Substitutions in a nanobody directed at an alphaproteobacterial plasmid stabilization protein

A helical glutamine, ringed by hydrogen bonds from the starting nanobody (VHH), is the most distinctive residue of this site on a plasmid stabilization protein from Alphaproteobacteria. All structures here are predicted, and all outcomes are computed from their interfaces rather than measured.

Target sequence: MNLIYLADAVADIEAIGDYIAQDDPEQARRFLTSLRQFIESIADNPQRFRERVEWGRSVRAANFRKYLIIFEHDDEAVYVLRVASGRRNIVALLSDGPH

Starting nanobody: EVQLVESGGGVVQPGGSLRLSCAASGFTISKYVMLWYRQAAGIERELIASINSRGSTKYVDSVKGRFTISRDNSENTMYLQMNSLRAEDTGLYYCAAFDPSPLPPRTYWGQGTLVTVSS

Numbering is sequential along each chain and follows no antibody scheme. The glutamine, target Gln22, forms hydrogen bonds with Ser50, Asn52 and the Ser56 backbone in the binder's CDR2. Next to it, target Asp23 pairs with binder Lys58 and touches framework Leu47. From CDR1, Val33 rests on target Asp18, Ala21 and Gln22, and Leu35 on Pro25. CDR3 covers the adjoining helical surface. Each design is made from, and compared with, the best so far, termed the incumbent.

The first design carries Leu103Phe in CDR3, where the leucine lies against target Arg36. Predicted binding is much stronger, and the design becomes the incumbent. Phe103 contacts Tyr5 on a target strand, which suggests that the larger ring reaches an aromatic partner that leucine does not.

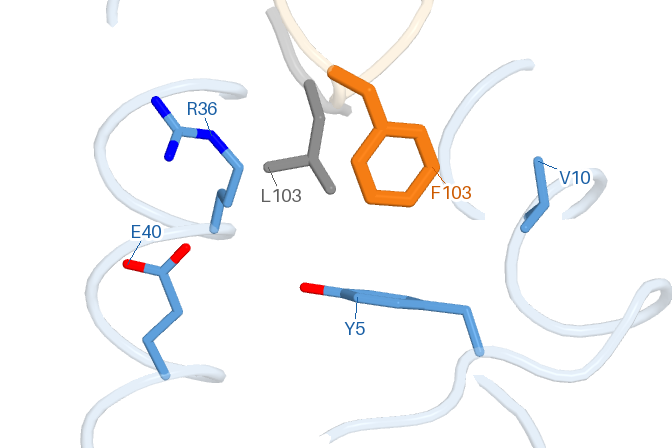
Leu103Phe near target Tyr5, Val10 and Arg36, with the old side chain gray, the new one orange and target residues blue. These views use one predicted model apiece and draw its polar contacts as dashes; the description keeps to bonds found in a majority of the models.

Pro100Lys+Thr107Tyr alters CDR3 where Pro100 sits on target Glu14 and Gly17 and Thr107 grazes Pro25. The pair is predicted to destabilize the complex severely and is not kept. The binder can no longer be placed reliably. Losing the proline may loosen the loop, but the effect of the tyrosine cannot be separated from this.

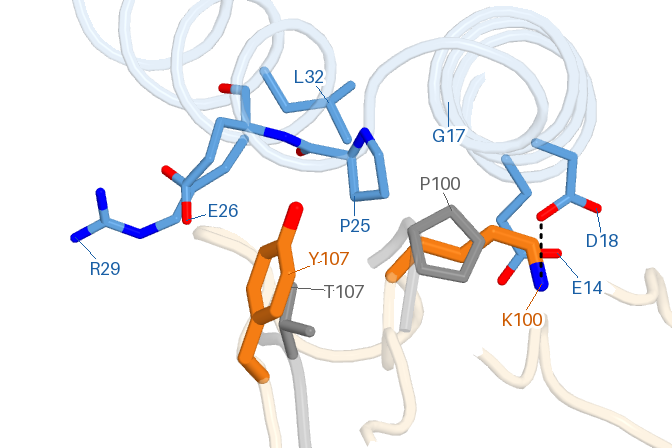
Pro100Lys+Thr107Tyr with target Glu14, Gly17, Pro25 and Arg29.

Asn52Arg replaces the CDR2 asparagine that touches and hydrogen-bonds to target Gln22. This design is far inferior by the score, so Asn52 stays. The arginine finds no lasting partner, and binder Val33 also loses Gln22. A long, charged side chain probably cannot reproduce the close fit between the amides.

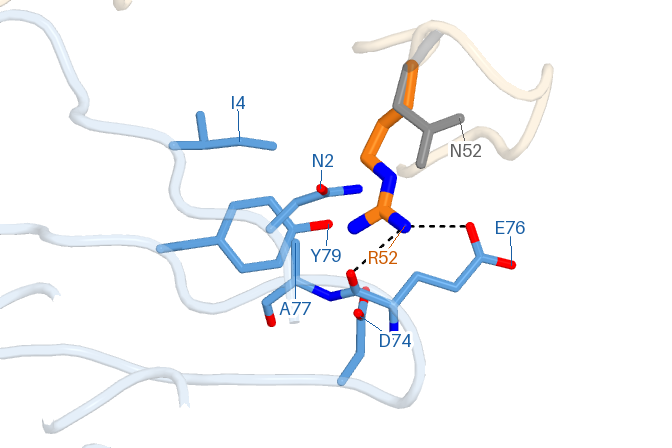
Asn52Arg, with the earlier binder superposed on the new pose, near target Asn2, Ile4, Asp74 and Glu76.

Arg54His changes a CDR2 residue that has no consistent contact with the target. The result is expected to be a weaker binder and is set aside. His54 only brushes target Asp18, and the contacts do not explain the decline.

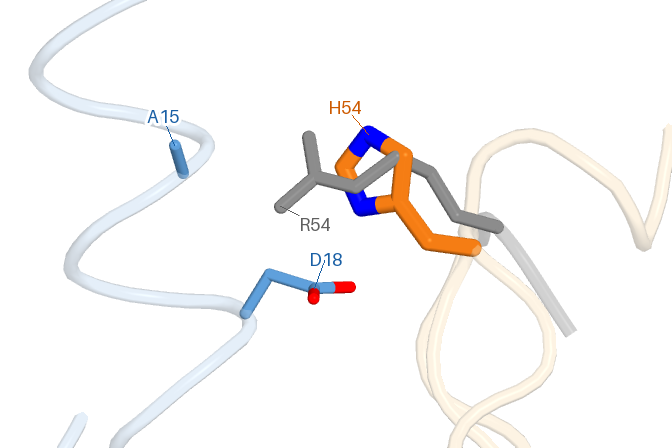
Arg54His beside target Ala15 and Asp18.

Phe98Trp enlarges the CDR3 ring seated among target Ala21, Pro25, Ala28, Arg29 and Leu32. Predicted binding is essentially unchanged, and the incumbent keeps Phe98. Tryptophan preserves these contacts, extends to Gly17 and Asp18, and hydrogen-bonds to the latter. This largely nonpolar patch appears to accept either ring, and the added bond may only repay the cost of removing water from its partners.

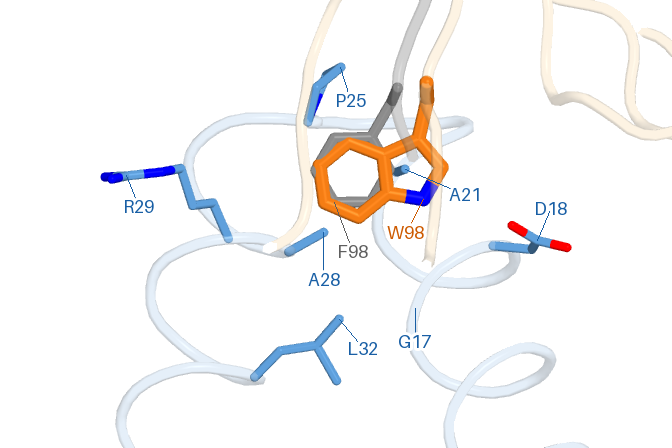
Phe98Trp among target Asp18, Ala21, Pro25, Ala28 and Leu32.

Pro104Glu+Pro105Trp replaces adjacent CDR3 prolines. Pro104 has no regular target partner, while Pro105 rests on target Arg29 and Leu32. The combination is predicted to boost binding and is carried forward. Glu104 likewise has no regular partner, but Trp105 keeps the proline's contacts and adds Thr33 and Arg36. Elsewhere, binder Phe98 gains target Gly17, and binder Pro102 gains Val10. Broader coverage of the helix or a reshaped loop could be responsible, so neither substitution can be credited alone.

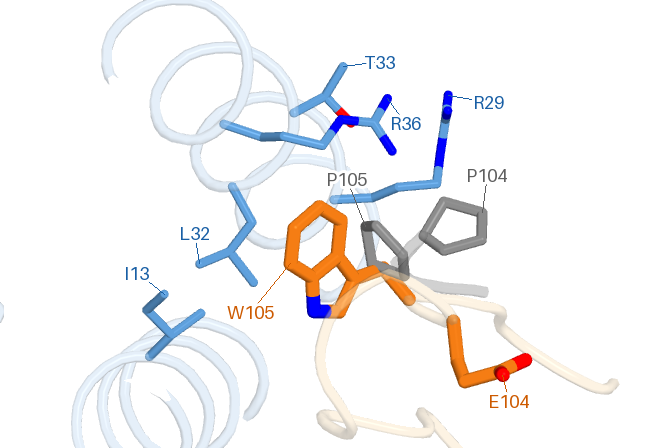
Pro104Glu+Pro105Trp with target Arg29, Leu32, Thr33 and Arg36.

Ser53Tyr+Trp105Pro replaces a CDR2 serine hydrogen-bonded to target Asp18, and restores proline where tryptophan spans Arg29, Leu32, Thr33 and Arg36. The design is superior by the score and takes over as incumbent, with Glu104 retained. Tyr53 lies against Asp18, and Pro105 covers only Arg29 and Leu32. Binder Phe98 gains Arg29 and Leu32 while releasing Gly17, and Phe103 trades its packing against Arg36 for a backbone hydrogen bond to it. The tryptophan's wider reach is thus dispensable here, though the gain could come from the tyrosine, a resettled CDR3 or both.

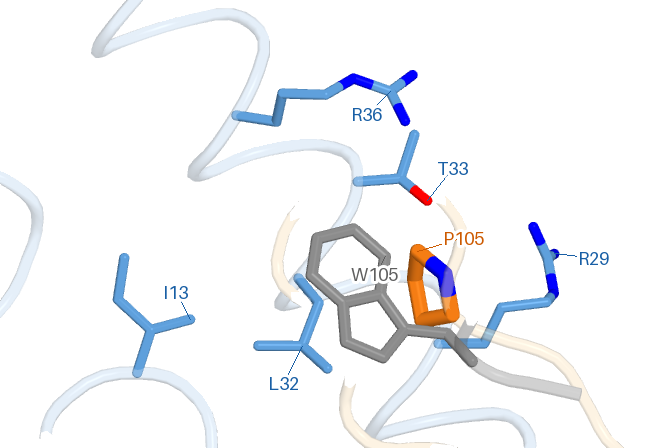
Trp105Pro with target Arg29, Leu32, Thr33 and Arg36.

Asn52Asp+Phe98Arg puts charges into both CDR2 and CDR3. In the incumbent, Asn52 hydrogen-bonds to target Asp18 and Gln22, and Phe98 occupies the patch running from Ala21 to Leu32. Predicted binding is far weaker, and both substitutions are dropped. No dependable binding mode emerges. Either change could account for this, since aspartate may repel Asp18 and cannot donate the amide's hydrogen bonds, while arginine brings charge to a nonpolar surface beside Arg29.

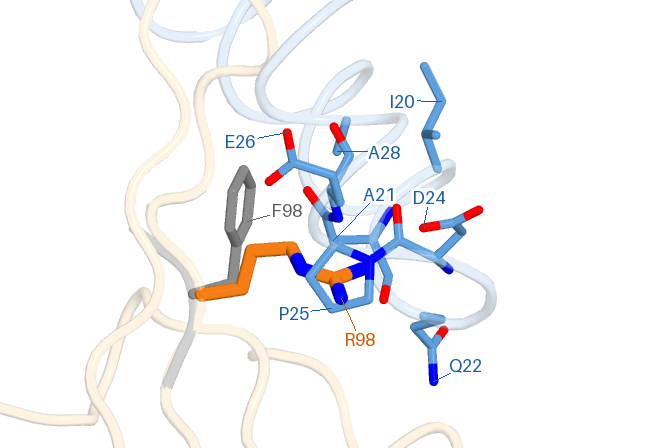
Phe98Arg, superposed on the earlier design's pose, near target Ala21, Pro25 and Ala28.

Ser50Leu removes a CDR2 hydroxyl from a residue that hydrogen-bonds to both the backbone and side chain of target Gln22. It is predicted to diminish binding sharply, and the serine is retained. Leucine still touches Gln22 but makes neither bond. Although binder Phe98 gains Gly17, Val33 and the Ser56 backbone lose Gln22, and Leu47 loses Asp23. The nonpolar bulk seems to pry apart a closely fitted polar cluster.

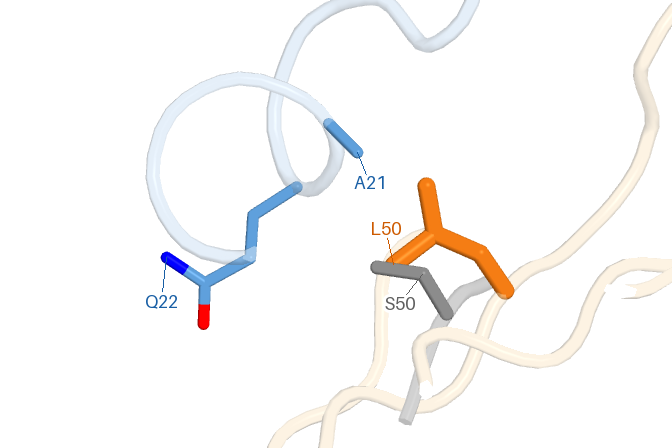
Ser50Leu beside target Ala21 and Gln22.

In Ser56Arg+Pro100Gly, the outgoing serine bonds through its backbone to target Gln22, and the outgoing proline lies on Glu14 and Gly17. This design is expected to be a much weaker binder, and the incumbent stands. Arg56 keeps the backbone bond, whereas Gly100 merely skims Glu14, Asp18 and Leu32. Binder Pro102 picks up Glu14, and Tyr53 leaves Asp18. Reduced packing and greater flexibility at the glycine are plausible causes, although the arginine may contribute.

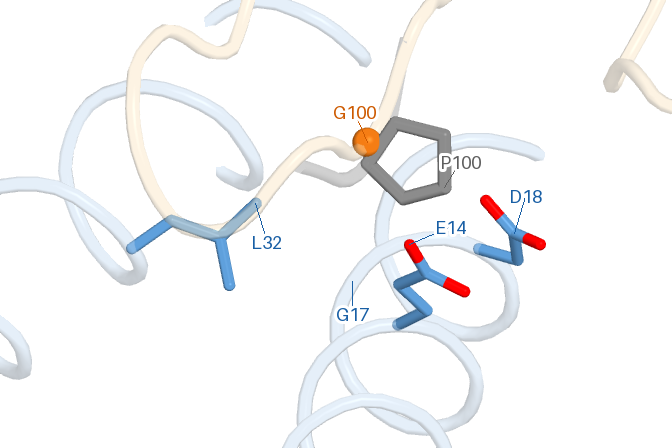
Pro100Gly with target Glu14, Gly17, Asp18 and Leu32.

Ile51Leu+Ser101Glu involves residues at the margin of the interface, with Ile51 of CDR2 just reaching target Gln22 and Ser101 of CDR3 just reaching Leu32. By the score the pair is far inferior, and it is discarded. The new residues make the same faint contacts. Binder Ser50 loses its bond to the Gln22 side chain, while Pro102 gains Glu14. These small shifts do not readily explain so large a loss, which may arise indirectly through loop shape.

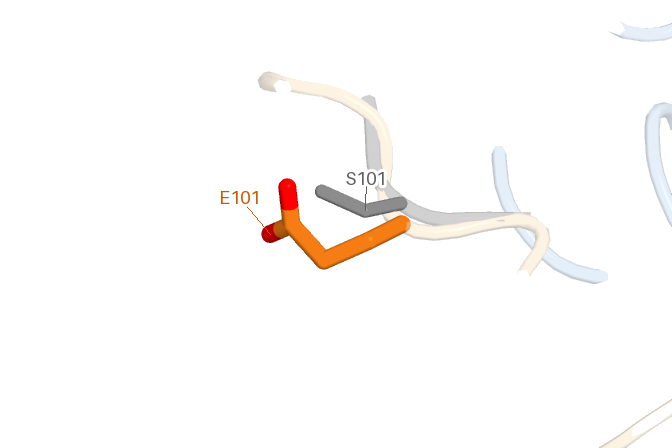
Ser101Glu, with no target residue near enough to be drawn.

Leu35Tyr+Pro100Gly changes the CDR1 leucine that meets target Pro25, together with the proline over Glu14 and Gly17. The substitutions are predicted to destabilize the complex greatly, and neither is adopted. The binder's position on the target becomes uncertain. Tyrosine may crowd Pro25, but the glycine is shared with an earlier unfavorable design and could also be the cause.

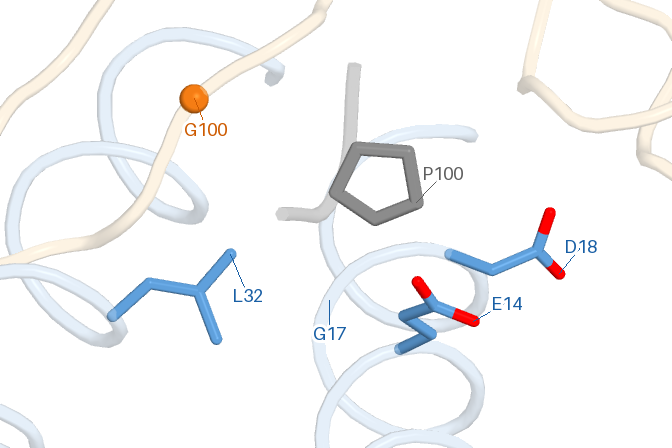
Pro100Gly, overlaid on the earlier design's pose, with target Glu14, Gly17, Asp18 and Leu32.

Lys58Arg exchanges the CDR2 lysine that leans on target Gln22 and forms a salt bridge with Asp23. The two designs are comparable by the score, and Lys58 remains. Arginine keeps the Gln22 contact without the salt bridge, suggesting that this ion pair contributes little or that arginine compensates in some other way.

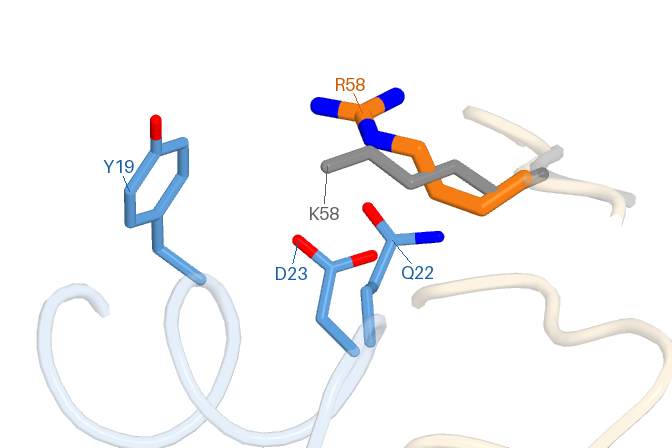
Lys58Arg near target Tyr19, Gln22 and Asp23.

Phe98Leu puts a smaller, branched side chain in place of the ring that contacts target Ala21, Pro25, Ala28, Arg29 and Leu32. Much weaker binding is predicted, leaving the incumbent in place. The model settles on no trustworthy arrangement of the two proteins. Nonpolar character alone appears insufficient at this position.

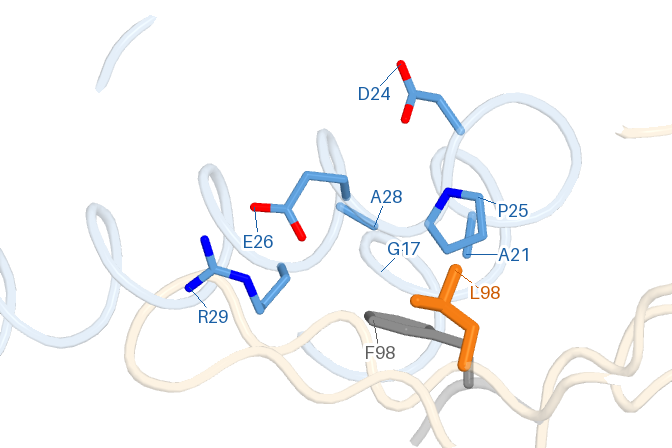
Phe98Leu, superposed on the earlier design's pose, among target Ala21, Pro25, Ala28 and Arg29.

Phe98Met presents a flexible, sulfur-containing chain to the same patch covered by the phenylalanine. It is predicted to diminish binding greatly and is not carried forward. The docking is again unresolved. Since tryptophan is tolerated where leucine and methionine are not, the patch probably requires a broad, rigid aromatic surface.

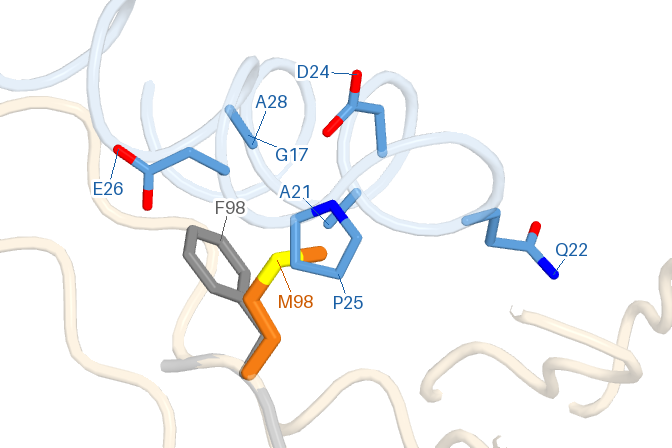
Phe98Met, overlaid on the earlier design's pose, among target Gly17, Ala21, Pro25 and Ala28.

Ser50Gln+Tyr53Lys replaces the serine bonded to target Gln22 and the tyrosine resting on Asp18. Predicted binding is weaker, and the incumbent is unchanged. Gln50 keeps the bond to the Gln22 backbone but not to its side chain, and Lys53 forms a salt bridge with Asp18. Binder Phe98 gains Gly17 and Pro100 gains Asp18, but Val33 loses Ala21 and Gln22, and Leu47 loses Asp23. These losses resemble those with Ser50Leu and point to crowding at position 50, although the lysine's share is unknown.

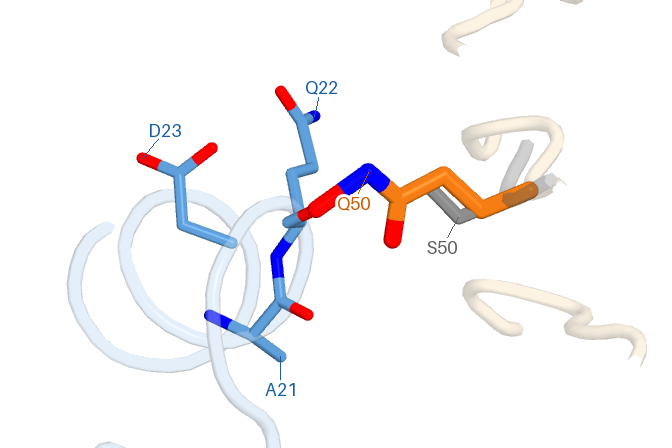
Ser50Gln beside target Ala21, Gln22 and Asp23.

The best design overall is Ser53Tyr+Leu103Phe+Pro104Glu. Its interface is modelled with confidence, and it is expected to be a much stronger binder than the starting nanobody.

Final sequence: EVQLVESGGGVVQPGGSLRLSCAASGFTISKYVMLWYRQAAGIERELIASINYRGSTKYVDSVKGRFTISRDNSENTMYLQMNSLRAEDTGLYYCAAFDPSPFEPRTYWGQGTLVTVSS

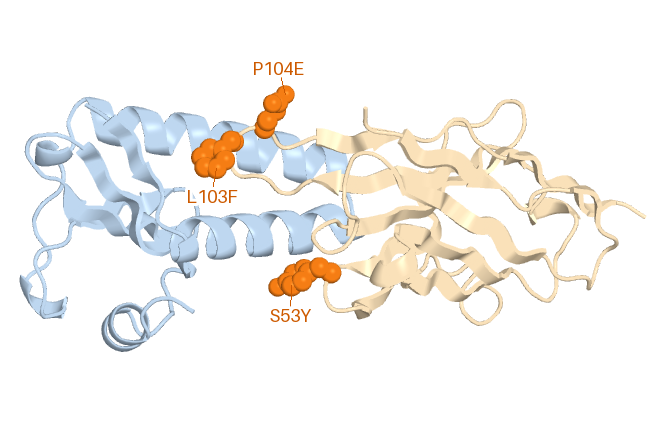
The whole final complex, with the target pale blue, the binder pale orange and the side chains of Ser53Tyr+Leu103Phe+Pro104Glu as orange spheres.

For this target, the predictions favor a compact polar cluster in CDR2 combined with aromatic packing from CDR3. Target Gln22 and Asp18 are best served by short hydrogen-bonding side chains, Ser50 and Asn52, supported by Val33 and the backbone at binder position 56. The patch around target Pro25 calls for phenylalanine or tryptophan at binder position 98, and phenylalanine at 103, facing target Tyr5, gives the clearest gain from a single substitution. Lysine and arginine serve about equally at 58. Binder Tyr53 and Glu104 are favored, and every design lacking Pro100 fares much worse, but the evidence for all three comes from paired substitutions. The predictions argue against bulk at binder position 50, arginine at 52, histidine at 54 and a nonaromatic residue at 98, and against assuming that residues with little direct contact are free to change.